# Mutating an antibody against a phosphohydrolase-associated domain protein

Our target is a phosphohydrolase-associated domain-containing protein from Rhodobacterales.

Target sequence: MTVIRFSKPLYQDLKAVRSFLFTRMYRAPSVMAVRAEVTEKLDGLFPLYLAKPQLLPAEWQVDVEAATDQTALARVVADYIAGMTDRFAIQEHQRLCG

Starting antibody Fv, with heavy (HC) and light (LC) chains each numbered sequentially: VH: QVQLVQSGAEVKKPGSSVKVSCKASGGSLSNANVSWVRQAPGQGLEWMGWIFPNSGWTNYAQKFQGRVIITADESSNTAYMELNSLKSEDTAVYYCAKYKRKLVKSGRYRYTRVLDIWGQGTMVTVSS VL: DIVLTQTPLSLPVSLGDQASISCRSSQSLLASNGNTYLHWYLQKPGQSPKLLIYKVSNRASGVPDRFSGSGSGTDFTLKISRVEAEDLGVYFCSQSYDYFTTTFGAGTKLELK

Structure prediction before any mutation:
């Protein structure tokens, strides 16, 4: 199996993108307990899809196939995850990471 | 259409390194994914790794991790594969190949991940 | 890694025979977009591999219609309806389902009896 490694600057950029996405999704304090569970599930899904982008749904495969660097691929994965509903994210984590 | 022309055959001693070139004509490597595949005498095909020349993004088969370096030079339209610490088992024909790509309506290219154009191969012999 | 197992490893034929080569994958090669990423290459003696069939059943440009591919999921077949001398060589199946890696079957040598 091929090991995929991110450079330190790319890793920091990916952390910033991930943090931005989770902050936008969970800025309302009144739902923090539900959002904490969803945040944990999203943390598991991001590295999974980044290692296996072929698992993204068909409509995302055009963007996956167009990516020619790690950052472009990571943005596609991040955008997909950002569009998940809380319910779907929990379901996908259970199905793929379970 | 696009053609891949590789450097000539090489004879190397164990412990040395080899660097094989793969020059494209009739098209640019900047919109390509270039793979390296080797074949020992009488054996099958063994994928070594790939590069996206525009970004320098590489991925290597685990067997070759730490010994192979794949690079590209867009200005010369050439990809390179360097294999270090050669052993007699590295005696093989080394091929470069590029993925099939498809132009879609938006004017973007999608890489189909099918090796459709192959270089002529470069024989590397490792012997004392 | 995805493992591809080809059978037979050697296939002796007479010209005009029908030939059939099998490739079995250790996991499904069907992607979410409906494509199955199983391909066939022919390597004639002294030559580079040449793409023959891509995504199971699509003939590459210039490939005669006596070549056909079929299969789904994990089991795939390449058929040659009438073997000609130019068809002799080694046939490899290959997968590109894994986004980052490519693997090949061990090869099937099509040779005269």
């Amino acid at each position: 199996m091929t090991v995929i490694r991110f450079s330190k600057p790319l890793y920091q950029d990916l952390k910033a993108v991930r943090s931005f996405l989770f902050t936008r999704m969970y800025r309302a304090p009144s739902v923090m307990a539900v959002r904490a569970e969803v945040t944990e599930k999203l943390d598991g899904l991001f590295p999974l899809y980044l290692a296996k982008p072929q698992l993204l749904p068909a409509e995302w495969q055009v963007d996956v196939e167009a990516a020619t660097d790690q950052t472009a691929l990571a943005r596609v994965v991040a955008d997909y995850i950002a569009g998940m509903t809380d319910r779907f994210a929990i379901q996908e984590h259970q199905r793929l990471c379970g | 259409q696009v053609q891949l022309v590789q450097s000539g055959a090489e004879v190397k001693k164990p412990g040395s390194s080899v660097k094989v070139s793969c020059k494209a004509s009739g098209g640019s490597l900047s919109n390509a994914n270039v793979s390296w595949v080797r074949q020992a005498p009488g054996q099958g095909l063994e994928w070594m790794g790939w590069i996206f020349p525009n970004s320098g993004w590489t991925n290597y088969a685990q067997k070759f991790q730490g010994r192979v370096i794949i690079t590209a030079d867009e200005s010369s339209n050439t990809a390179y594969m360097e294999l270090n610490s050669l052993k007699s088992e590295d005696t093989a024909v080394y091929y470069c190949a590029k993925y099939k790509r498809k132009l879609v309506k938006s004017g973007r290219y999608r890489y189909t991940r099918v090796l459709d154009i192959w270089g002529q191969g470069t024989m590397v012999t490792v012997s004392s | 890694d995805i493992v591809l197992t080809q059978t037979p490893l050697s296939l002796p034929v007479s010209l005009g025979d029908q030939a059939s080569i099998s490739c079995r994958s250790s996991q499904s090669l069907l992607a979410s977009n409906g494509n199955t990423y199983l391909h066939w290459y022919l390597q004639k003696p002294g030559q580079s591999p040449k793409l023959l069939i891509y995504k199971v059943s699509n003939r590459a440009s210039g490939v005669p219609d006596r070549f056909s591919g079929s299969g789904s999921g994990t089991d795939f077949t390449l058929k040659i309806s009438r073997v000609e001398a130019e068809d002799l060589g080694v046939y490899f199946c290959s997968q590109s389902y894994d986004y980052f890696t490519t693997t090949f079957g061990a090869g099937t040598k099509l040779e005269l009896k």

Every structure and outcome we discuss comes from computation, and none from measurement.

## Trial 1

We begin with HC Y109→L + LC Y97→N + LC T101→S, which comes out far behind the starting design in the prediction. In that design, our first parent, LC Y97 in CDR-L3 rests against target Q54, while HC Y109 and LC T101 only graze the target. The variant cannot be placed reliably. Losing the ring against Q54 may matter, but we cannot separate the three mutations.

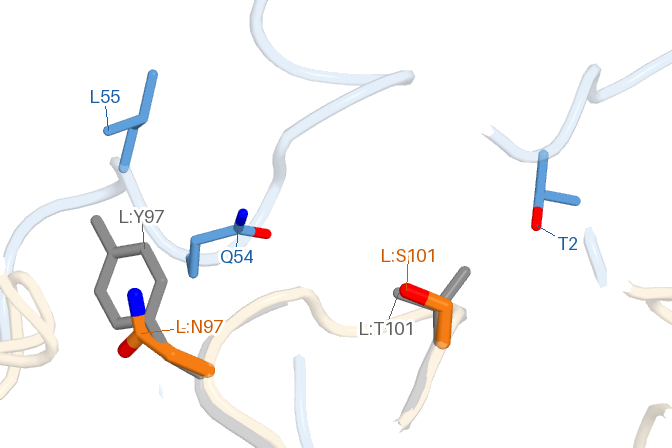
LC Y97→N + LC T101→S overlaid on the parent's pose, with old side chains gray, new ones orange, and target T2, Q54 and L55 blue. Throughout, dashed lines are the polar contacts of just the one model drawn; only those that persist from model to model count as bonds in the text.

## Trial 2

HC W57→Q + LC S32→F + LC Y97→V is predicted to destabilize the complex severely. HC W57 in CDR-H2 lies across target T68, D69, Q70 and L73, and LC S32 in CDR-L1 hydrogen-bonds to the backbone of target L56 and A58. No dependable structure emerges. Plausibly, we have removed two useful rings while crowding a small polar site.

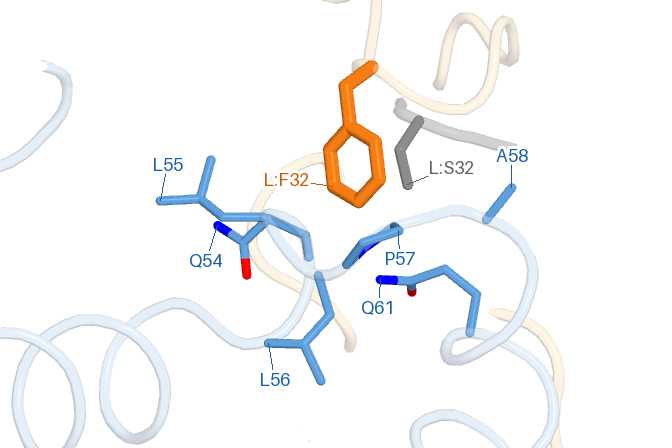
LC S32→F on the parent's pose, beside target L56, P57 and A58.

## Trial 3

With HC N54→Y alone, predicted affinity is far lower. The parent's asparagine, in CDR-H2, hydrogen-bonds to target T68. The variant's placement is uncertain, so we can only infer that a large ring fits poorly beside this target loop.

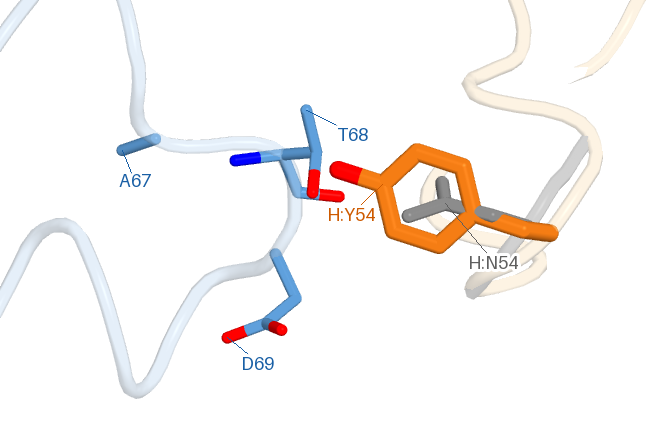
HC N54→Y on the parent's pose, near target A67, T68 and D69.

## Trial 4

Next is HC R108→L + LC Y99→F, predicted to be deleterious. HC R108 in CDR-H3 forms a salt bridge with target D63. LC Y99 in CDR-L3 sits against target P53, V64 and E65 and hydrogen-bonds to the V64 backbone. The mutations remove a charge and a hydroxyl, and without a trustworthy structure this trial cannot say which matters.

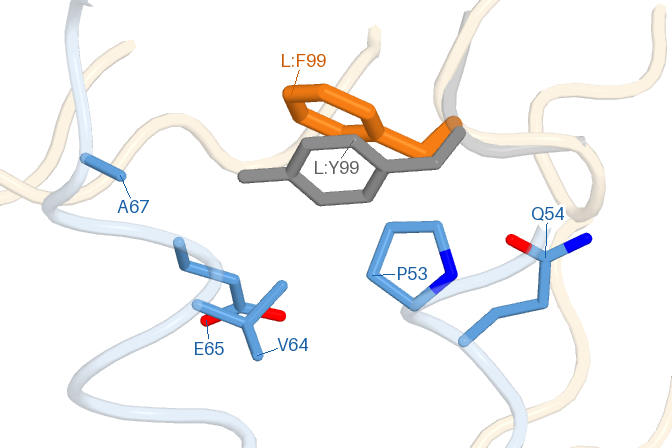
LC Y99→F superimposed on the parent's pose, with target P53, V64 and E65.

## Trial 5

HC N54→L + LC Y99→F falls far behind in the prediction. Leucine is about the size of asparagine, but its side chain cannot hydrogen-bond to target T68. A greasy group may suit that spot poorly, although the binding geometry is unresolved and the LC hydroxyl is missing too.

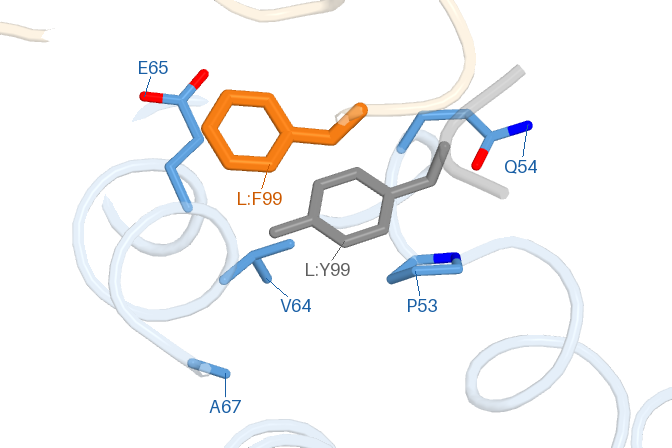
LC Y99→F laid onto the parent's pose, near target Q54, V64 and A67.

## Trial 6

What about HC Y109→W + LC Y99→W? Predicted affinity is lower. HC W109 only skims target E65 and A66. LC W99 still contacts target P53 and V64, and its backbone still bonds to Q54, but the E65 packing and the hydrogen bond to V64 disappear. So do the bonds from HC Q62 and LC D1 to the backbone of target M1. The bigger rings seem to buy no useful packing.

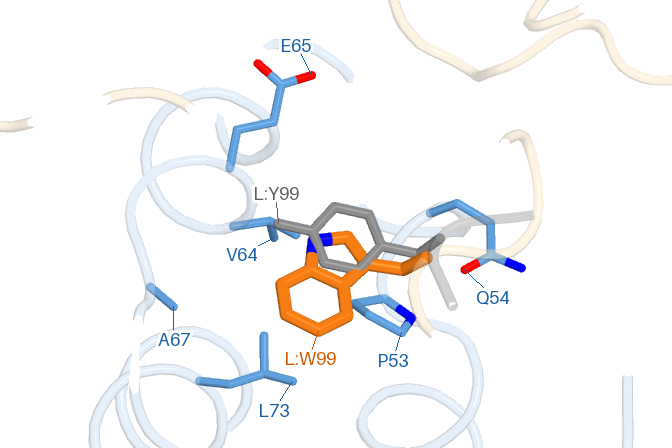
LC Y99→W among target P53, Q54, V64 and E65.

## Trial 7

HC F52→V + HC R108→N is predicted to be strongly deleterious. HC F52 in CDR-H2 leans on target T68, and valine has less reach. Asparagine, short and uncharged, cannot reproduce the salt bridge to target D63. Either loss could contribute, but we have no reliable model of the variant.

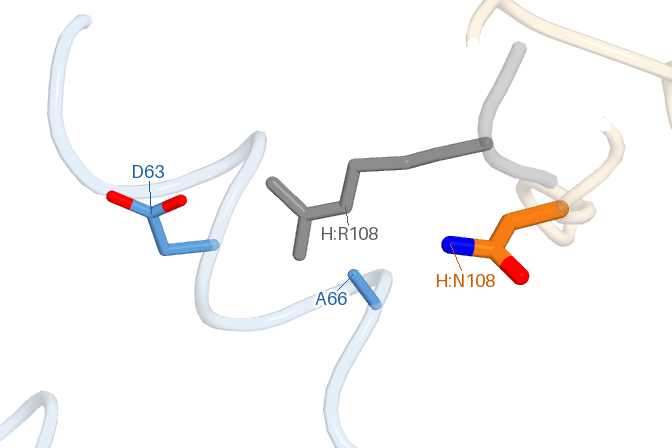
HC R108→N on the parent's pose, beside target D63 and A66.

## Trial 8

HC N54→S + LC A31→S comes out ahead in the prediction and becomes the parent. HC S54 gives up the hydrogen bond to target T68 and now just brushes it. In CDR-L1, LC S31 lightly touches target Q54 and Q61, where alanine had no steady contact. Elsewhere, LC Y99 gains packing against target L73, and HC Q62 loses its bond to target M1.

We cannot credit either mutation alone. Still, the asparagine's bond looks dispensable, so tyrosine and leucine may have suffered from their bulk or hydrophobicity.

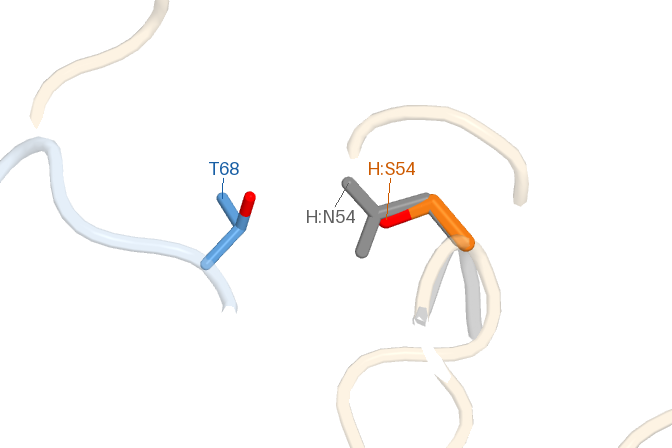
HC N54→S next to target T68.

## Trial 9

For HC Y109→T + LC Y97→Q + LC D98→G, predicted affinity is much lower. Of the three parent residues, only LC Y97 makes substantial contact, with target Q54. Removing its ring could cost packing, and glycine could loosen CDR-L3. Both are inferences, since the model settles on no clear arrangement.

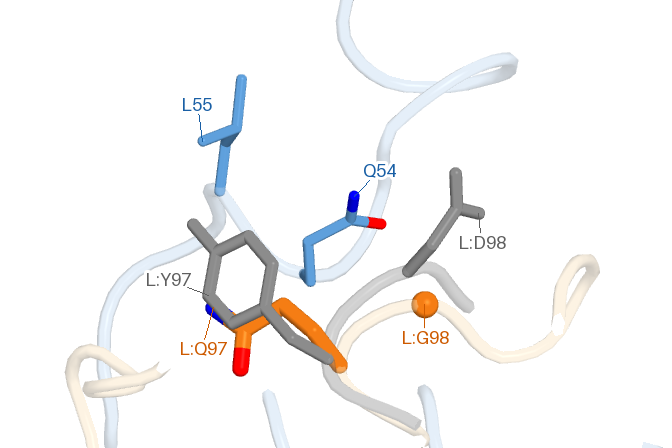
LC Y97→Q + LC D98→G on the parent's pose, with target Q54 and L55.

## Trial 10

HC R110→L is predicted to stabilize the complex, and we carry it forward. This CDR-H3 arginine lies against target E65 and forms a salt bridge with it. Leucine gives up the charge but spreads its packing over target V62, E65 and A66. An exposed salt bridge often earns little because water competes for both partners, so covering the nonpolar parts of this helix is probably the better trade.

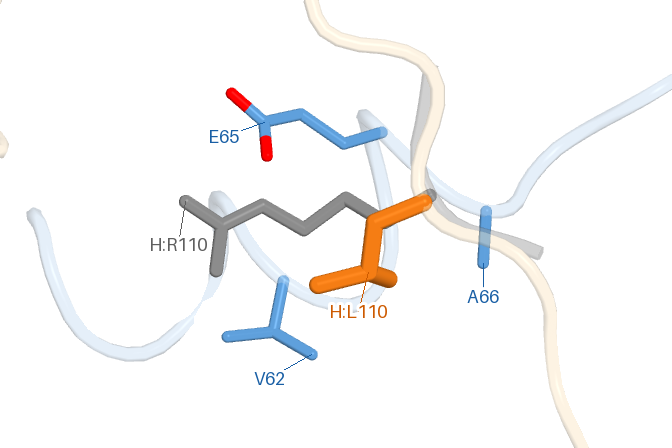
HC R110→L with target V62, E65 and A66, the old binder overlaid on the new pose.

## Trial 11

The prediction puts HC R108→Y + LC N33→T far behind the parent. Tyrosine lacks the charge that pairs with target D63, and branched threonine may fit poorly where LC N33 in CDR-L1 meets target A58 and Q61. The new contacts are too uncertain to read, and neither mutation is isolated.

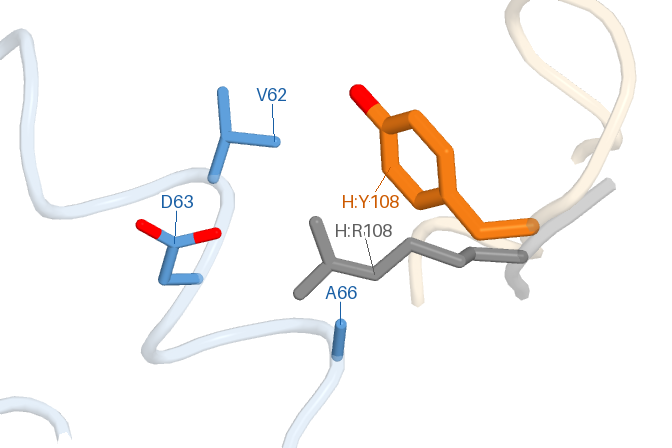
HC R108→Y on the parent's pose, near target V62, D63 and A66.

## Trial 12

Now take HC S55→Y + LC N33→G + LC D98→N, predicted to destabilize the complex greatly. HC S55 hydrogen-bonds to the backbone of target T68 and nestles against D69, a close approach that tyrosine may be too large for. Glycine also removes the LC side chain that meets target A58 and Q61. No credible structure is available to test either idea.

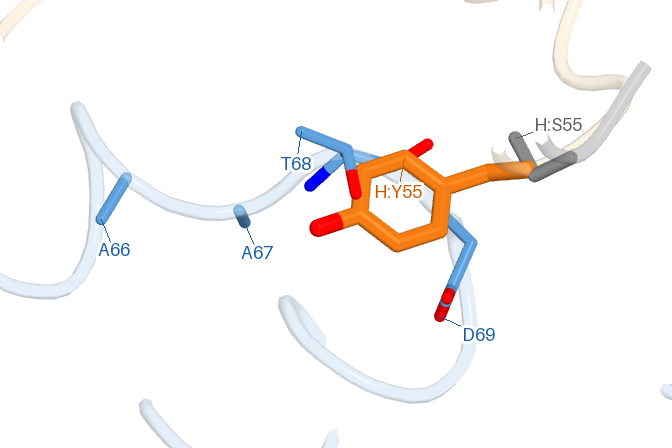
HC S55→Y superimposed on the parent's pose, with target T68 and D69.

## Trial 13

On its own, HC Y109→E is predicted to be strongly deleterious. Both side chains only graze target E65 and A66, so the contacts do not explain it. The tyrosine may help shape CDR-H3, which would fit the earlier losses involving this position. Glutamate might additionally be repelled by target D63 and E65.

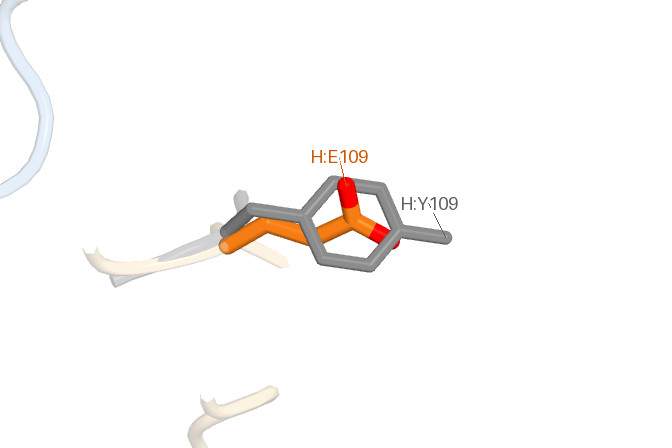
HC Y109→E, with no target residue near enough to draw.

## Trial 14

HC Y109→F + HC L110→F gives a far lower predicted affinity. The first mutation removes a hydroxyl at the edge of the interface. The second puts a rigid ring where leucine fits against target V62, E65 and A66. Crowding is possible, but the variant's position is doubtful and either mutation could be responsible.

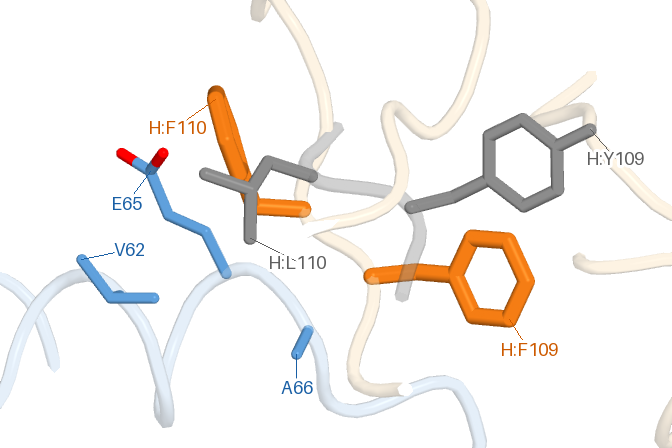
HC Y109→F + HC L110→F beside target V62, E65 and A66.

## Trial 15

With LC Y99→Q, the design comes out far behind in the prediction. In this parent, the tyrosine touches target P53, V64 and L73 and hydrogen-bonds to the V64 backbone. The variant finds no convincing placement. Flexible, polar glutamine is presumably a poor substitute for a ring on this hydrophobic patch.

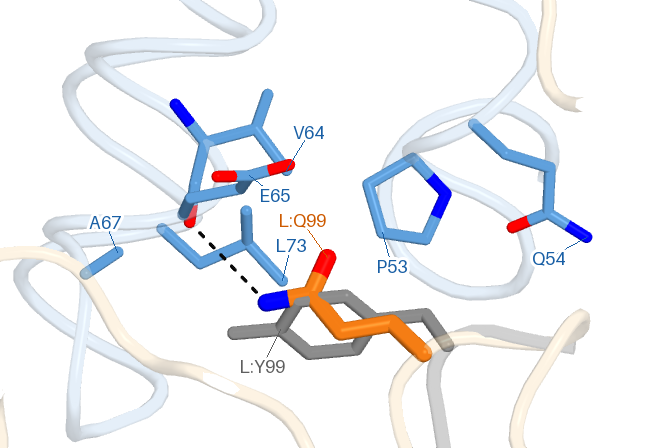
LC Y99→Q among target P53, V64 and L73.

## Trial 16

HC V34→I + HC L110→I + HC T112→V is predicted to be beneficial, and all three mutations enter the parent. HC I110 keeps the packing against target E65 and A66 but loses V62. HC positions 34, in CDR-H1, and 112, in CDR-H3, make no steady target contact before or after. Meanwhile, HC R113 gains a salt bridge to target E65. The mutations may reshape CDR-H3 to present that arginine, though none can be singled out.

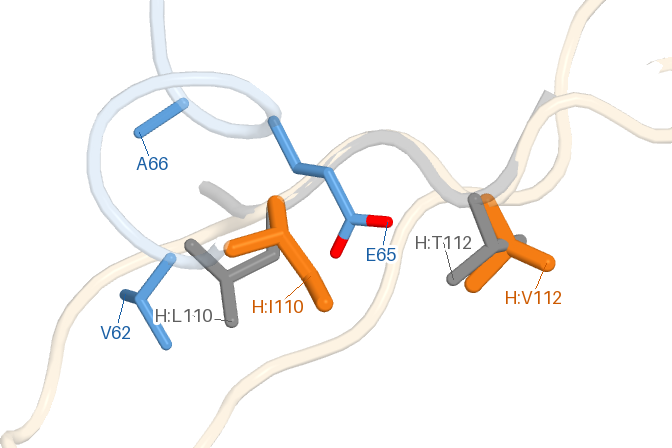
HC L110→I + HC T112→V with target V62, E65 and A66.

## Trial 17

Predicted affinity is far lower with LC F100→Q. The parent's phenylalanine, in CDR-L3, covers target A51 and P53. We get no reliable view of the glutamine, but those nonpolar side chains offer an amide no hydrogen bonds, so lost hydrophobic packing is the likely cost.

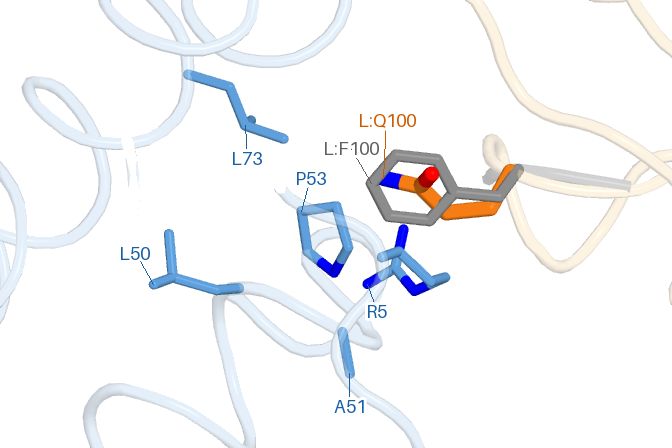
LC F100→Q on the parent's pose, near target A51, P53 and L73.

## Trial 18

LC Y99→F, this time alone, is predicted to be about neutral, and the parent stays. Phenylalanine keeps the packing against target P53 and V64, and its backbone still bonds to target Q54. The hydrogen bond to V64 goes, as does the contact between LC N33 and target A58.

The ring therefore seems to matter more than its hydroxyl. That points toward the HC mutations as the trouble in trials 4 and 5, although the parent there is different.

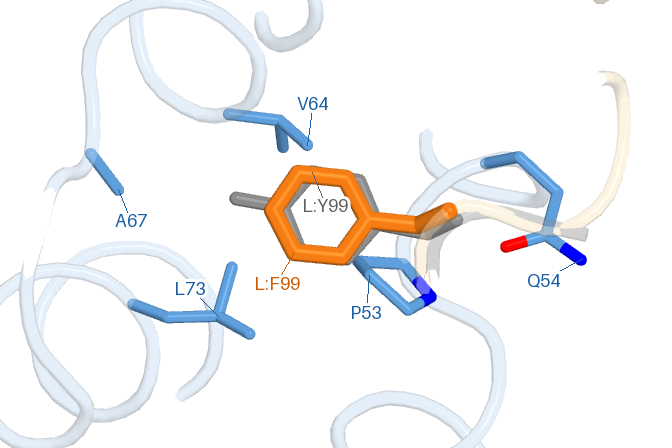
LC Y99→F beside target P53, Q54 and V64.

## What this target wants

The best design comes from trial 16 and carries HC V34→I + HC N54→S + HC R110→I + HC T112→V + LC A31→S. It comes out far ahead of the start in the prediction, with moderate confidence in its modelled interface.

Final sequence: VH: QVQLVQSGAEVKKPGSSVKVSCKASGGSLSNANISWVRQAPGQGLEWMGWIFPSSGWTNYAQKFQGRVIITADESSNTAYMELNSLKSEDTAVYYCAKYKRKLVKSGRYIYVRVLDIWGQGTMVTVSS VL: DIVLTQTPLSLPVSLGDQASISCRSSQSLLSSNGNTYLHWYLQKPGQSPKLLIYKVSNRASGVPDRFSGSGSGTDFTLKISRVEAEDLGVYFCSQSYDYFTTTFGAGTKLELK

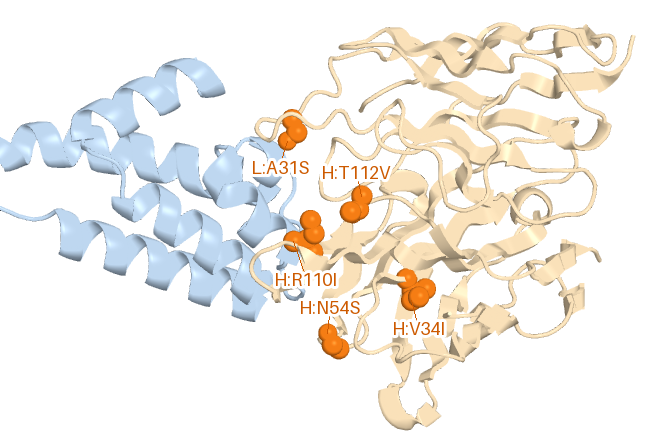
The whole final complex, target pale blue and binder pale orange, with side chains that differ from the start as orange spheres.

On the target's hydrophobic patch around A51, P53 and V64, the predictions favor aromatic rings: tyrosine or phenylalanine at LC 99, and phenylalanine at LC 100. Along the acidic target helix, they favor leucine or isoleucine at HC 110, with HC R108 and HC R113 pairing with target D63 and E65. At the target's T68 loop, they favor small serines at HC 54 and 55, flanked by HC F52 and HC W57.

The best design also keeps LC S32 and LC N33 against the target's L56 to Q61 stretch, and LC Y97 on target Q54. Support for these, as for most positions, comes from combined mutations. LC Y37 and the backbone of HC Y111 hydrogen-bond to target E65, but remain untested.

The predictions argue against glutamine in place of the LC 99 and 100 rings, a bulky ring at HC 54, and glutamate at HC 109, where tyrosine is worth keeping despite its faint contact with the target.